Engineer: The target is a PH domain-containing protein from Thalassiosirales, possibly just one domain of it: MMKKAAAVLLCIAFTTVNGFQVTSGLTRIGGDSRPSLNGPTSFQLFESSPNTETDSDATVSKAQRILDEFHASNLPFRIVVIGNGAILETTSKLGPKSKSSVSPKTGDKLLTFASEDASFEFHVKVDQITKITFVTSERPLPDGESKTMRVSRFLNEKGEPMCSLILADSSDESAQWFDGMNERYGQEVNL

The starting design is a 64-residue minibinder: SARELSRRMLEEALEKYSLEDIGEIQDRAEKAFRELGLSEDEVRRLTQQFLAEFVEAWLVERGR

A model of the two together, with the target as the first chain:
């Protein structure tokens, strides 16, 4: 039948909502003609005090360590975010860019993954993650065949999904990577 | 039990609905969990978990 509703949803609200690429500030002498103001990394450059600096090496949470492993795997994932009134699904690596930051207004720790050209960006409030699950299941396909689904879910303190990462590649190497994560961390990681 | 109800609803939803029906699927799930006598917080939590499971499975089974 013709119900192929891929739900290709318009990316309504993602993204360049780094709404503070504002130049708040600072001393800028010389050619600011470069679009360096677009990068969140510019925040790090002008902080004269480490009030936004975290000793990330000494205090990296377990949730961030797990997400860093997804980043380091260099594997594509189908990333699913279900919002109120919209579903975003896209397939991407979590990277190759990765950056940890702290919101100056709220103190929230944010872990950001991005593609080289910034066509993909994914921002996660790492401190909101209270549970991570690893689930493997078999899903029937229309042809009577089956496909193994490997998914990790990231849940907030209310038990609500923040996002899901579905392993997109069916290779044995990818499966071994995911199964290794599941073995090392268990099916449910409580944070 | 809520887990058994969720599993049964998932199989039904994957057979009968698509992502276009997400609002109706959500409404049906909320009503089903509420009929178990669960608190409104639990209904919301379980409904959100169910929706995530539906979307994940639907995406994989359609074979994008």
């Amino acid at each position: 039948m013709m119900k192929k509703a891929a739900a290709v949803l318009l990316c309504i609200a993602f993204t360049t909502v780094n709404g503070f690429q504002v130049t708040s500030g600072l001393t800028r002498i010389g050619g600011d003609s470069r679009p360096s103001l677009n990068g969140p990394t510019s925040f790090q450059l002008f902080e004269s005090s480490p009030n936004t600096e975290t000793d990330s090496d000494a205090t990296v949470s377990k949730a961030q360590r797990i997400l860093d492993e997804f980043h380091a795997s260099n594997l594509p994932f189908r990333i699913v975010v279900i919002g109120n009134g919209a579903i975003l699904e896209t397939t991407s690596k979590l990277g190759p860019k990765s950056k940890s930051s702290v919101s100056p207004k709220t103190g929230d720790k944010l872990l950001t993954f991005a593609s080289e050209d910034a066509s993909f960006e994914f921002h996660v409030k790492v401190d909101q993650i209270t549970k991570i699950t690893f689930v493997t299941s078999e899903r029937p396909l229309p042809d009577g065949e089956s496909k193994t689904m490997r998914v990790s879910r990231f849940l907030n303190e209310k038990g609500e999904p923040m996002c899901s990462l579905i392993l997109a590649d069916s290779s044995d190497e990818s499966a071994q990577w995911f199964d290794g994560m599941n073995e090392r961390y268990g099916q449910e990681v409580n944070l | 039990s809520a887990r058994e109800l969720s599993r049964r609803m998932l199989e039904e939803a994957l057979e009968k609905y698509s992502l276009e029906d997400i609002g109706e699927i959500q409404d049906r799930a909320e009503k089903a969990f509420r009929e178990l006598g669960l608190s409104e917080d639990e209904v919301r939590r379980l409904t959100q978990q169910f929706l995530a499971e539906f979307v994940e499975a639907w995406l994989v089974e359609r074979g994008r």

Where do they meet?

Analyst: The binder's third helix lies across the target's strands. Binder Glu56 forms a salt bridge with target Arg153, hydrogen-bonds to Ser164 and rests against Val151 and Ile166. On one side, the helix meets target Ile82, Ile87 and the loop from Lys158 to Pro161; on the other, it reaches Arg78 and Arg139. All structures and outcomes here are computed predictions, untested by experiment.

Engineer: Call the best design so far the parent. The first trial makes E20Q, E56Y and E61W. Binder Glu20 has no stable contact, while Glu56 and Glu61 pair with target Arg153 and Arg139. How does the variant bind compared with the parent?

Analyst: It is predicted to bind more weakly, and no reliable pose emerges. Replacing the arginines' acidic partners with bulky aromatics is a plausible cause.

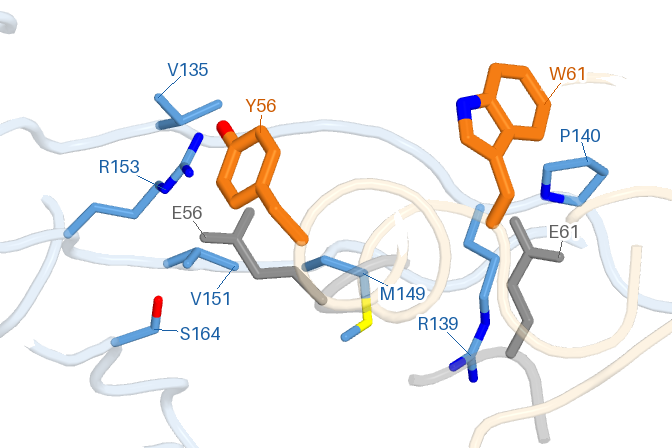
E56Y and E61W near target Arg139, Arg153 and Ser164, with old side chains gray, new ones orange and target residues blue. In every panel, a dashed line is a polar contact in that particular model; the text counts only contacts that most of the models share.

Engineer: E56Y, E61F and R62K change the same bridging glutamates, plus binder Arg62, which has no steady partner. Is binding preserved, improved or reduced?

Analyst: Reduced, in the prediction, with the binder's placement uncertain. The loss of charge pairing is again the likely explanation.

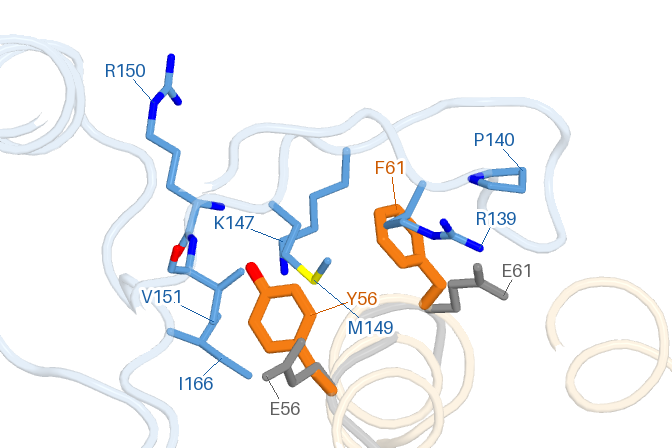
E56Y and E61F laid onto the parent's pose, near target Arg139, Val151 and Ile166.

Engineer: Binder Leu51 grazes target Ile82, and binder Ala57 grazes Arg139 and Met149. Do L51I and A57F weaken the interaction?

Analyst: Yes, the modelled interaction weakens, leaving no dependable pose. Phenylalanine may be too large for alanine's space, or the beta-branched isoleucine may suit the helix less well.

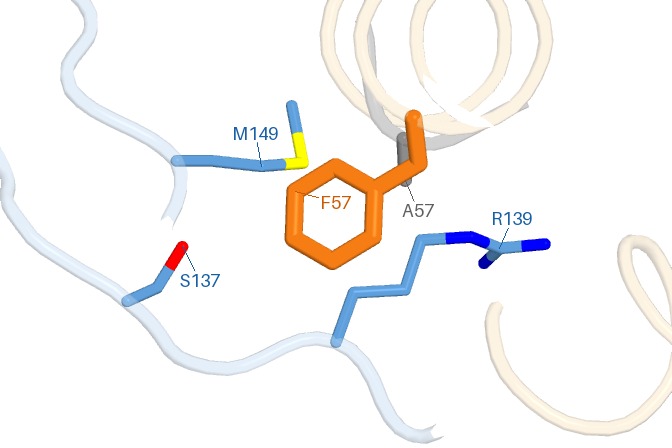
A57F beside target Ser137, Arg139 and Met149.

Engineer: Binder Arg44 brushes target Glu160, while binder Gln49 hydrogen-bonds to the Gly159 backbone and touches Pro161. Should R44H and Q49N be avoided?

Analyst: No, they boost predicted binding, and this variant becomes the parent. His44 settles against target Glu160, and Asn49 keeps the backbone bond while adding a hydrogen bond to target Arg153. The shorter amide may fit this polar spot better, though either mutation could be responsible.

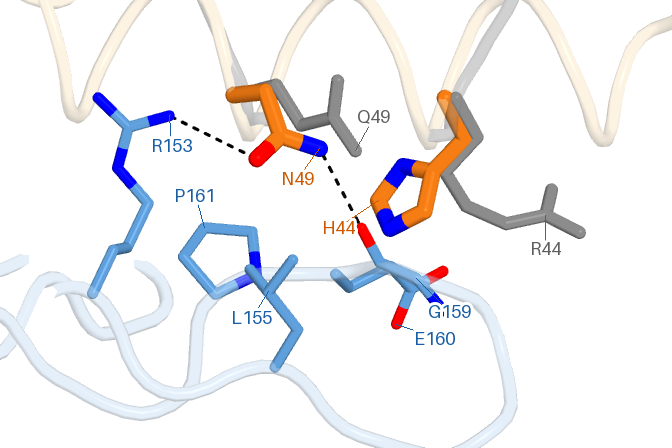
Q49N and R44H with target Arg153, Gly159 and Glu160.

Engineer: Binder Arg45 touches target Gly159, and binder Val55 touches Val80 and Ile82. Glu56 retains its bridge and Ala57 its faint contacts. True or false: R45L, V55N, E56W and A57E would cost some binding.

Analyst: True, predicted binding falls sharply, with no trustworthy pose. Tryptophan cannot replace the salt bridge, and asparagine brings a polar group to a hydrophobic patch, so both are suspects.

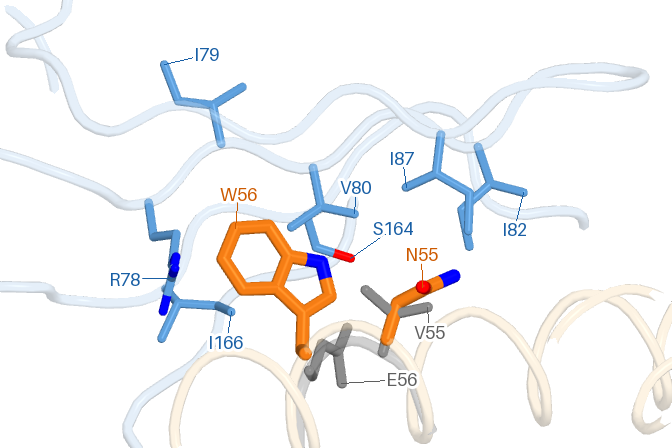
E56W and V55N laid onto the parent's pose, near target Val80, Ile82 and Ser164.

Engineer: Binder Leu51 and Glu53 only skim target Ile82 and Arg153 respectively, and binder Ala52 sits against Arg153 and Pro161. Would you expect L51R, A52M and E53Q to destabilise the complex?

Analyst: No, the complex is predicted to be more stable, and all three carry forward. Met52 reaches across target Val80, Ile82, Pro161, Cys163 and Ser164. Arg51 lies against target Ile82, and Gln53 against target Arg153. Methionine plausibly fills a largely hydrophobic space that alanine leaves open, but its contribution is not isolated.

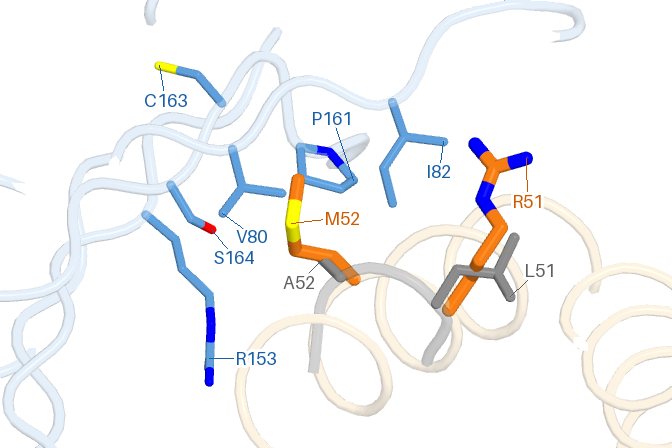
A52M and L51R with target Val80, Ile82, Pro161 and Cys163.

Engineer: Next come D21Q, E61Q, R62H and R64N. Binder Asp21 and Arg62 lack steady contacts, and Glu61 bridges to target Arg139. Binder Arg64 pairs with target Glu89 but lies near Arg78. How does this variant compare?

Analyst: It is predicted to bind more tightly and becomes the parent. Gln61 hydrogen-bonds to target Arg139 and Asn64 to target Lys147, while His62 brushes target Pro142. Relief of repulsion near target Arg78, together with the new hydrogen bonds, may outweigh the lost salt bridges.

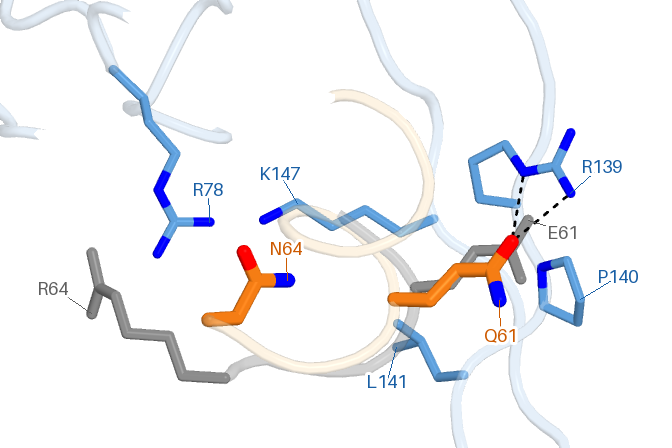
E61Q and R64N near target Arg78, Arg139 and Lys147, with the old binder laid onto the new pose.

Engineer: Binder Glu20 still has no steady partner, and Glu56 engages target Arg153 and Ser164. Following E20V and E56D, is binding preserved, improved or reduced?

Analyst: Greatly reduced, by prediction, and no pose is convincing. Aspartate keeps the charge but is one carbon shorter. Since position 20 lies outside the interface, this suggests that reach matters at 56 as well as charge.

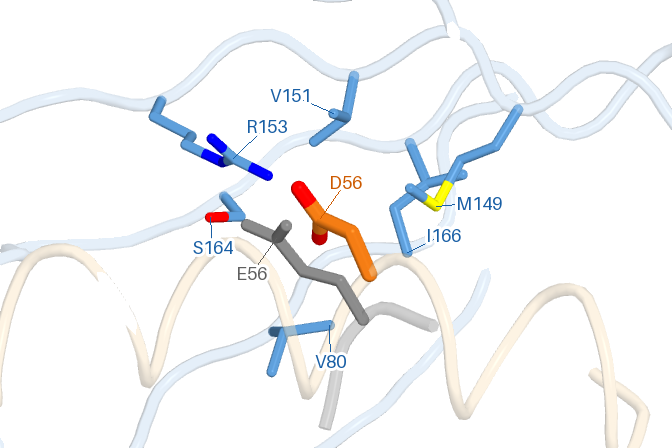
E56D laid onto the parent's pose, near target Val151, Arg153 and Ser164.

Engineer: Binder Arg45 and Gln53 touch target Gly159 and Arg153. Binder Leu59 rests on target Arg78 and Glu89, its backbone hydrogen-bonding to that arginine. Do R45W, Q53K and L59I weaken the interaction?

Analyst: Yes, the computed interaction weakens and the binder shifts. Ile59 keeps leucine's contacts, Trp45 meets target Leu26, and Lys53 puts a positive charge beside target Arg153. That repulsion may contribute to the loss.

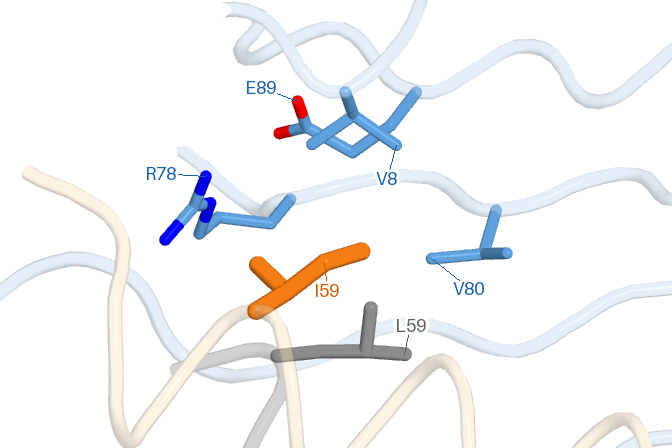
L59I with target Arg78, Val80 and Glu89.

Engineer: Binder Leu14 grazes target Arg139, Glu20 is free, Met52 covers the patch around target Ile82, and Gln61 hydrogen-bonds to target Arg139. Should L14M, E20S, M52Y and Q61E be avoided?

Analyst: As a set, yes; predicted binding drops. Tyr52 adds hydrogen bonds to the backbone of target Ile82 and Met162, and Glu61 regains its salt bridge. However, binder Gln53 and Leu59 lose their packing against target Arg153 and Arg78. Accommodating the ring may cost contacts further along the helix.

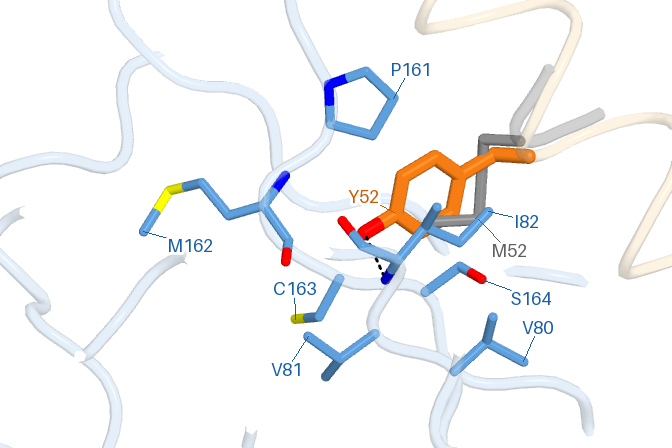
M52Y among target Val80, Ile82, Pro161 and Met162.

Engineer: E20Y, Q48I, E56L and H62I change the binder's free Glu20 and bridging Glu56, along with Gln48, on target Pro161, and His62, which brushes target Pro142. True or false: they would cost binding.

Analyst: True, the predicted loss is large, and the pose is unresolved. Leucine could offer hydrophobic contact at 56, but neither the salt bridge nor the hydrogen bond, which probably matters most here.

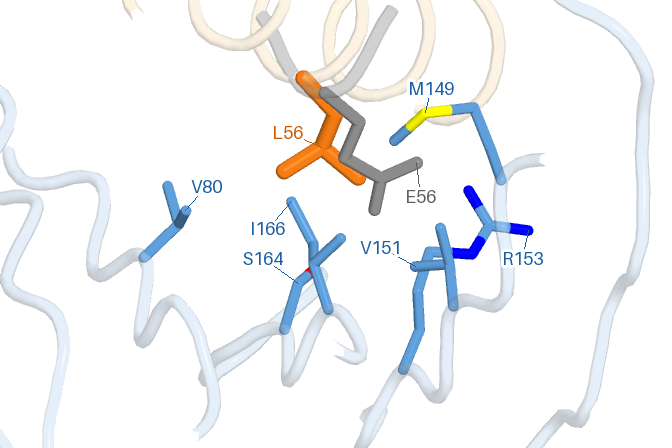
E56L with target Val151, Arg153, Ser164 and Ile166.

Engineer: Binder Arg7 and Leu38 have no lasting contacts, Leu14 skims target Arg139, and Gln48 lies on target Pro161. Would you expect R7E, L14T, L38V and Q48M to destabilise the complex?

Analyst: No, it is expected to be stabilised, and this becomes the parent. The pose shifts, with Met48 on target Pro161, Thr14 still skimming the arginine, and Glu7 and Val38 making no steady contact. Methionine may suit proline's nonpolar ring better, but the contacts do not clearly explain the gain.

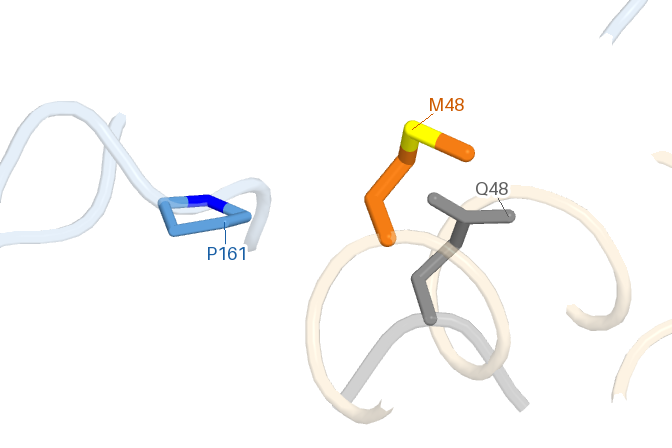
Q48M beside target Pro161.

Engineer: Consider Q26A, Q53H, A57M and N64T. Binder Gln26 has no steady partner, Gln53 and Ala57 touch target Arg153 and Arg139, and the binder's Asn64 backbone now hydrogen-bonds to target Arg78. How does the variant bind?

Analyst: Far more weakly than the parent, according to the prediction. His53 gains a hydrogen bond to target Arg153 and Met57 stays on target Arg139, but Thr64 only grazes target Arg78 and Lys147. The binder moves, its first helix meeting target Ile12 and Thr16, while its Val55, Val60 and Gln61 lose packing against target Ile82, Ile166 and Arg139. Loosening the main helix probably outweighs the additions.

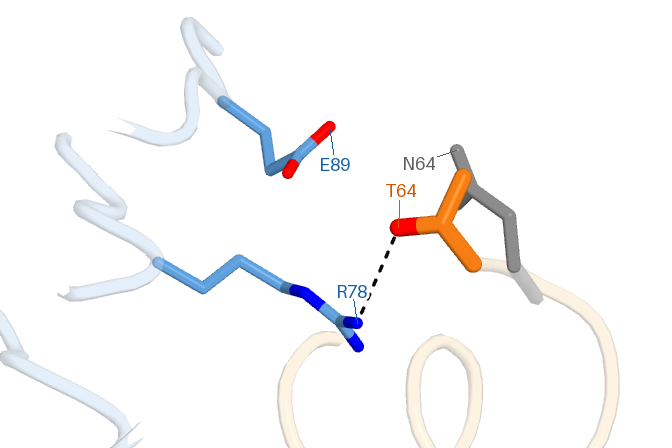
N64T near target Arg78 and Glu89, with the old binder laid onto the new pose.

Engineer: Binder Gln26 is free, while Met48, Gln53 and Gln61 meet target Pro161, Arg153 and Arg139 respectively. Is binding preserved, improved or reduced following Q26W, M48R, Q53E and Q61V?

Analyst: Predicted binding is much reduced, with no credible pose. Valine cannot make glutamine's hydrogen bond, and arginine may suit the proline poorly, but the cause cannot be pinned to one mutation.

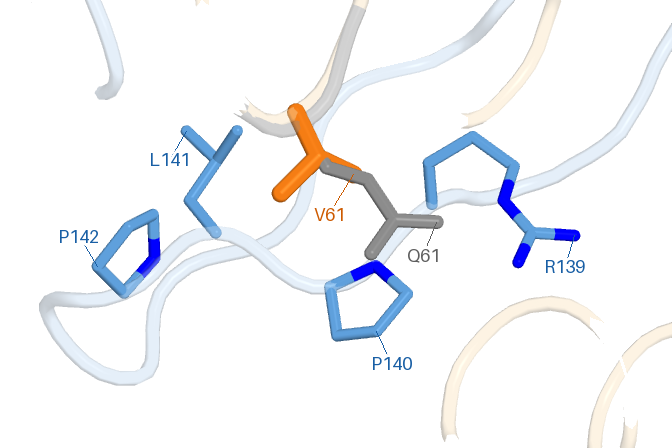
Q61V laid onto the parent's pose, near target Arg139 and Pro140.

Engineer: Binder Glu30 and His44 touch target Phe20, and His44 also hydrogen-bonds to target Glu160. Binder Arg51 lies on target Ile82, and Leu59 on target Arg78 and Glu89. Do E30M, H44Y, R51F and L59W weaken the interaction?

Analyst: Yes, the modelled interaction weakens and the pose changes. Met30 has no stable contact, and Tyr44 touches target Glu160 without the hydrogen bond. Phe51 adds target Ile87, while Trp59 reaches target Ile166 and Ala168 but loses its backbone bond. Binder Val55 and Val60 leave target Ile82 and Ile166, so the larger rings may displace useful contacts.

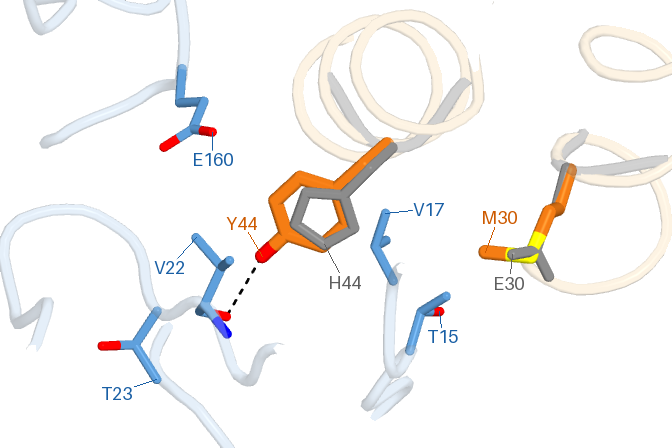
H44Y and E30M near target Val17, Val22 and Glu160, with the old binder laid onto the new pose.

Engineer: Which design is best overall?

Analyst: The one from the twelfth trial, which is predicted to bind far better than the start. It carries R7E, L14T, D21Q, L38V, R44H, Q48M, Q49N, L51R, A52M, E53Q, E61Q, R62H and R64N: SARELSERMLEEATEKYSLEQIGEIQDRAEKAFRELGVSEDEVHRLTMNFRMQFVEAWLVQHGN

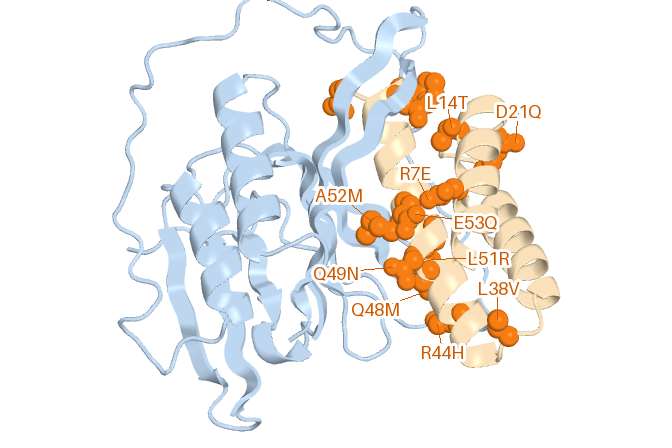
The final complex, with the target pale blue, the binder pale orange and side chains that differ from the start as orange spheres.

Engineer: What does this target want from a binder?

Analyst: The predictions favor a helix across the strands, with glutamate at binder position 56 reaching target Arg153 and Ser164. Every variant replacing it fares worse, even with aspartate, although none changes it alone.

Around it, they favor nonaromatic, hydrophobic binder side chains: Met48 on target Pro161, Met52 and Val55 around target Ile82, Leu59 along target Arg78, and Val60 by target Met149 and Ile166. Polar binder residues suit the edges, with His44 and Asn49 at the target's Gly159 and Glu160 loop, Gln53 by target Arg153, Gln61 and Glu11 at target Arg139, and a neutral Asn64 near target Arg78.

They argue against positive charge at binder positions 53 and 64, close to target arginines, and against bulky aromatics along the contact face. These preferences are inferred from grouped mutations, and they suggest that a new contact helps most when the rest of the helix stays well seated.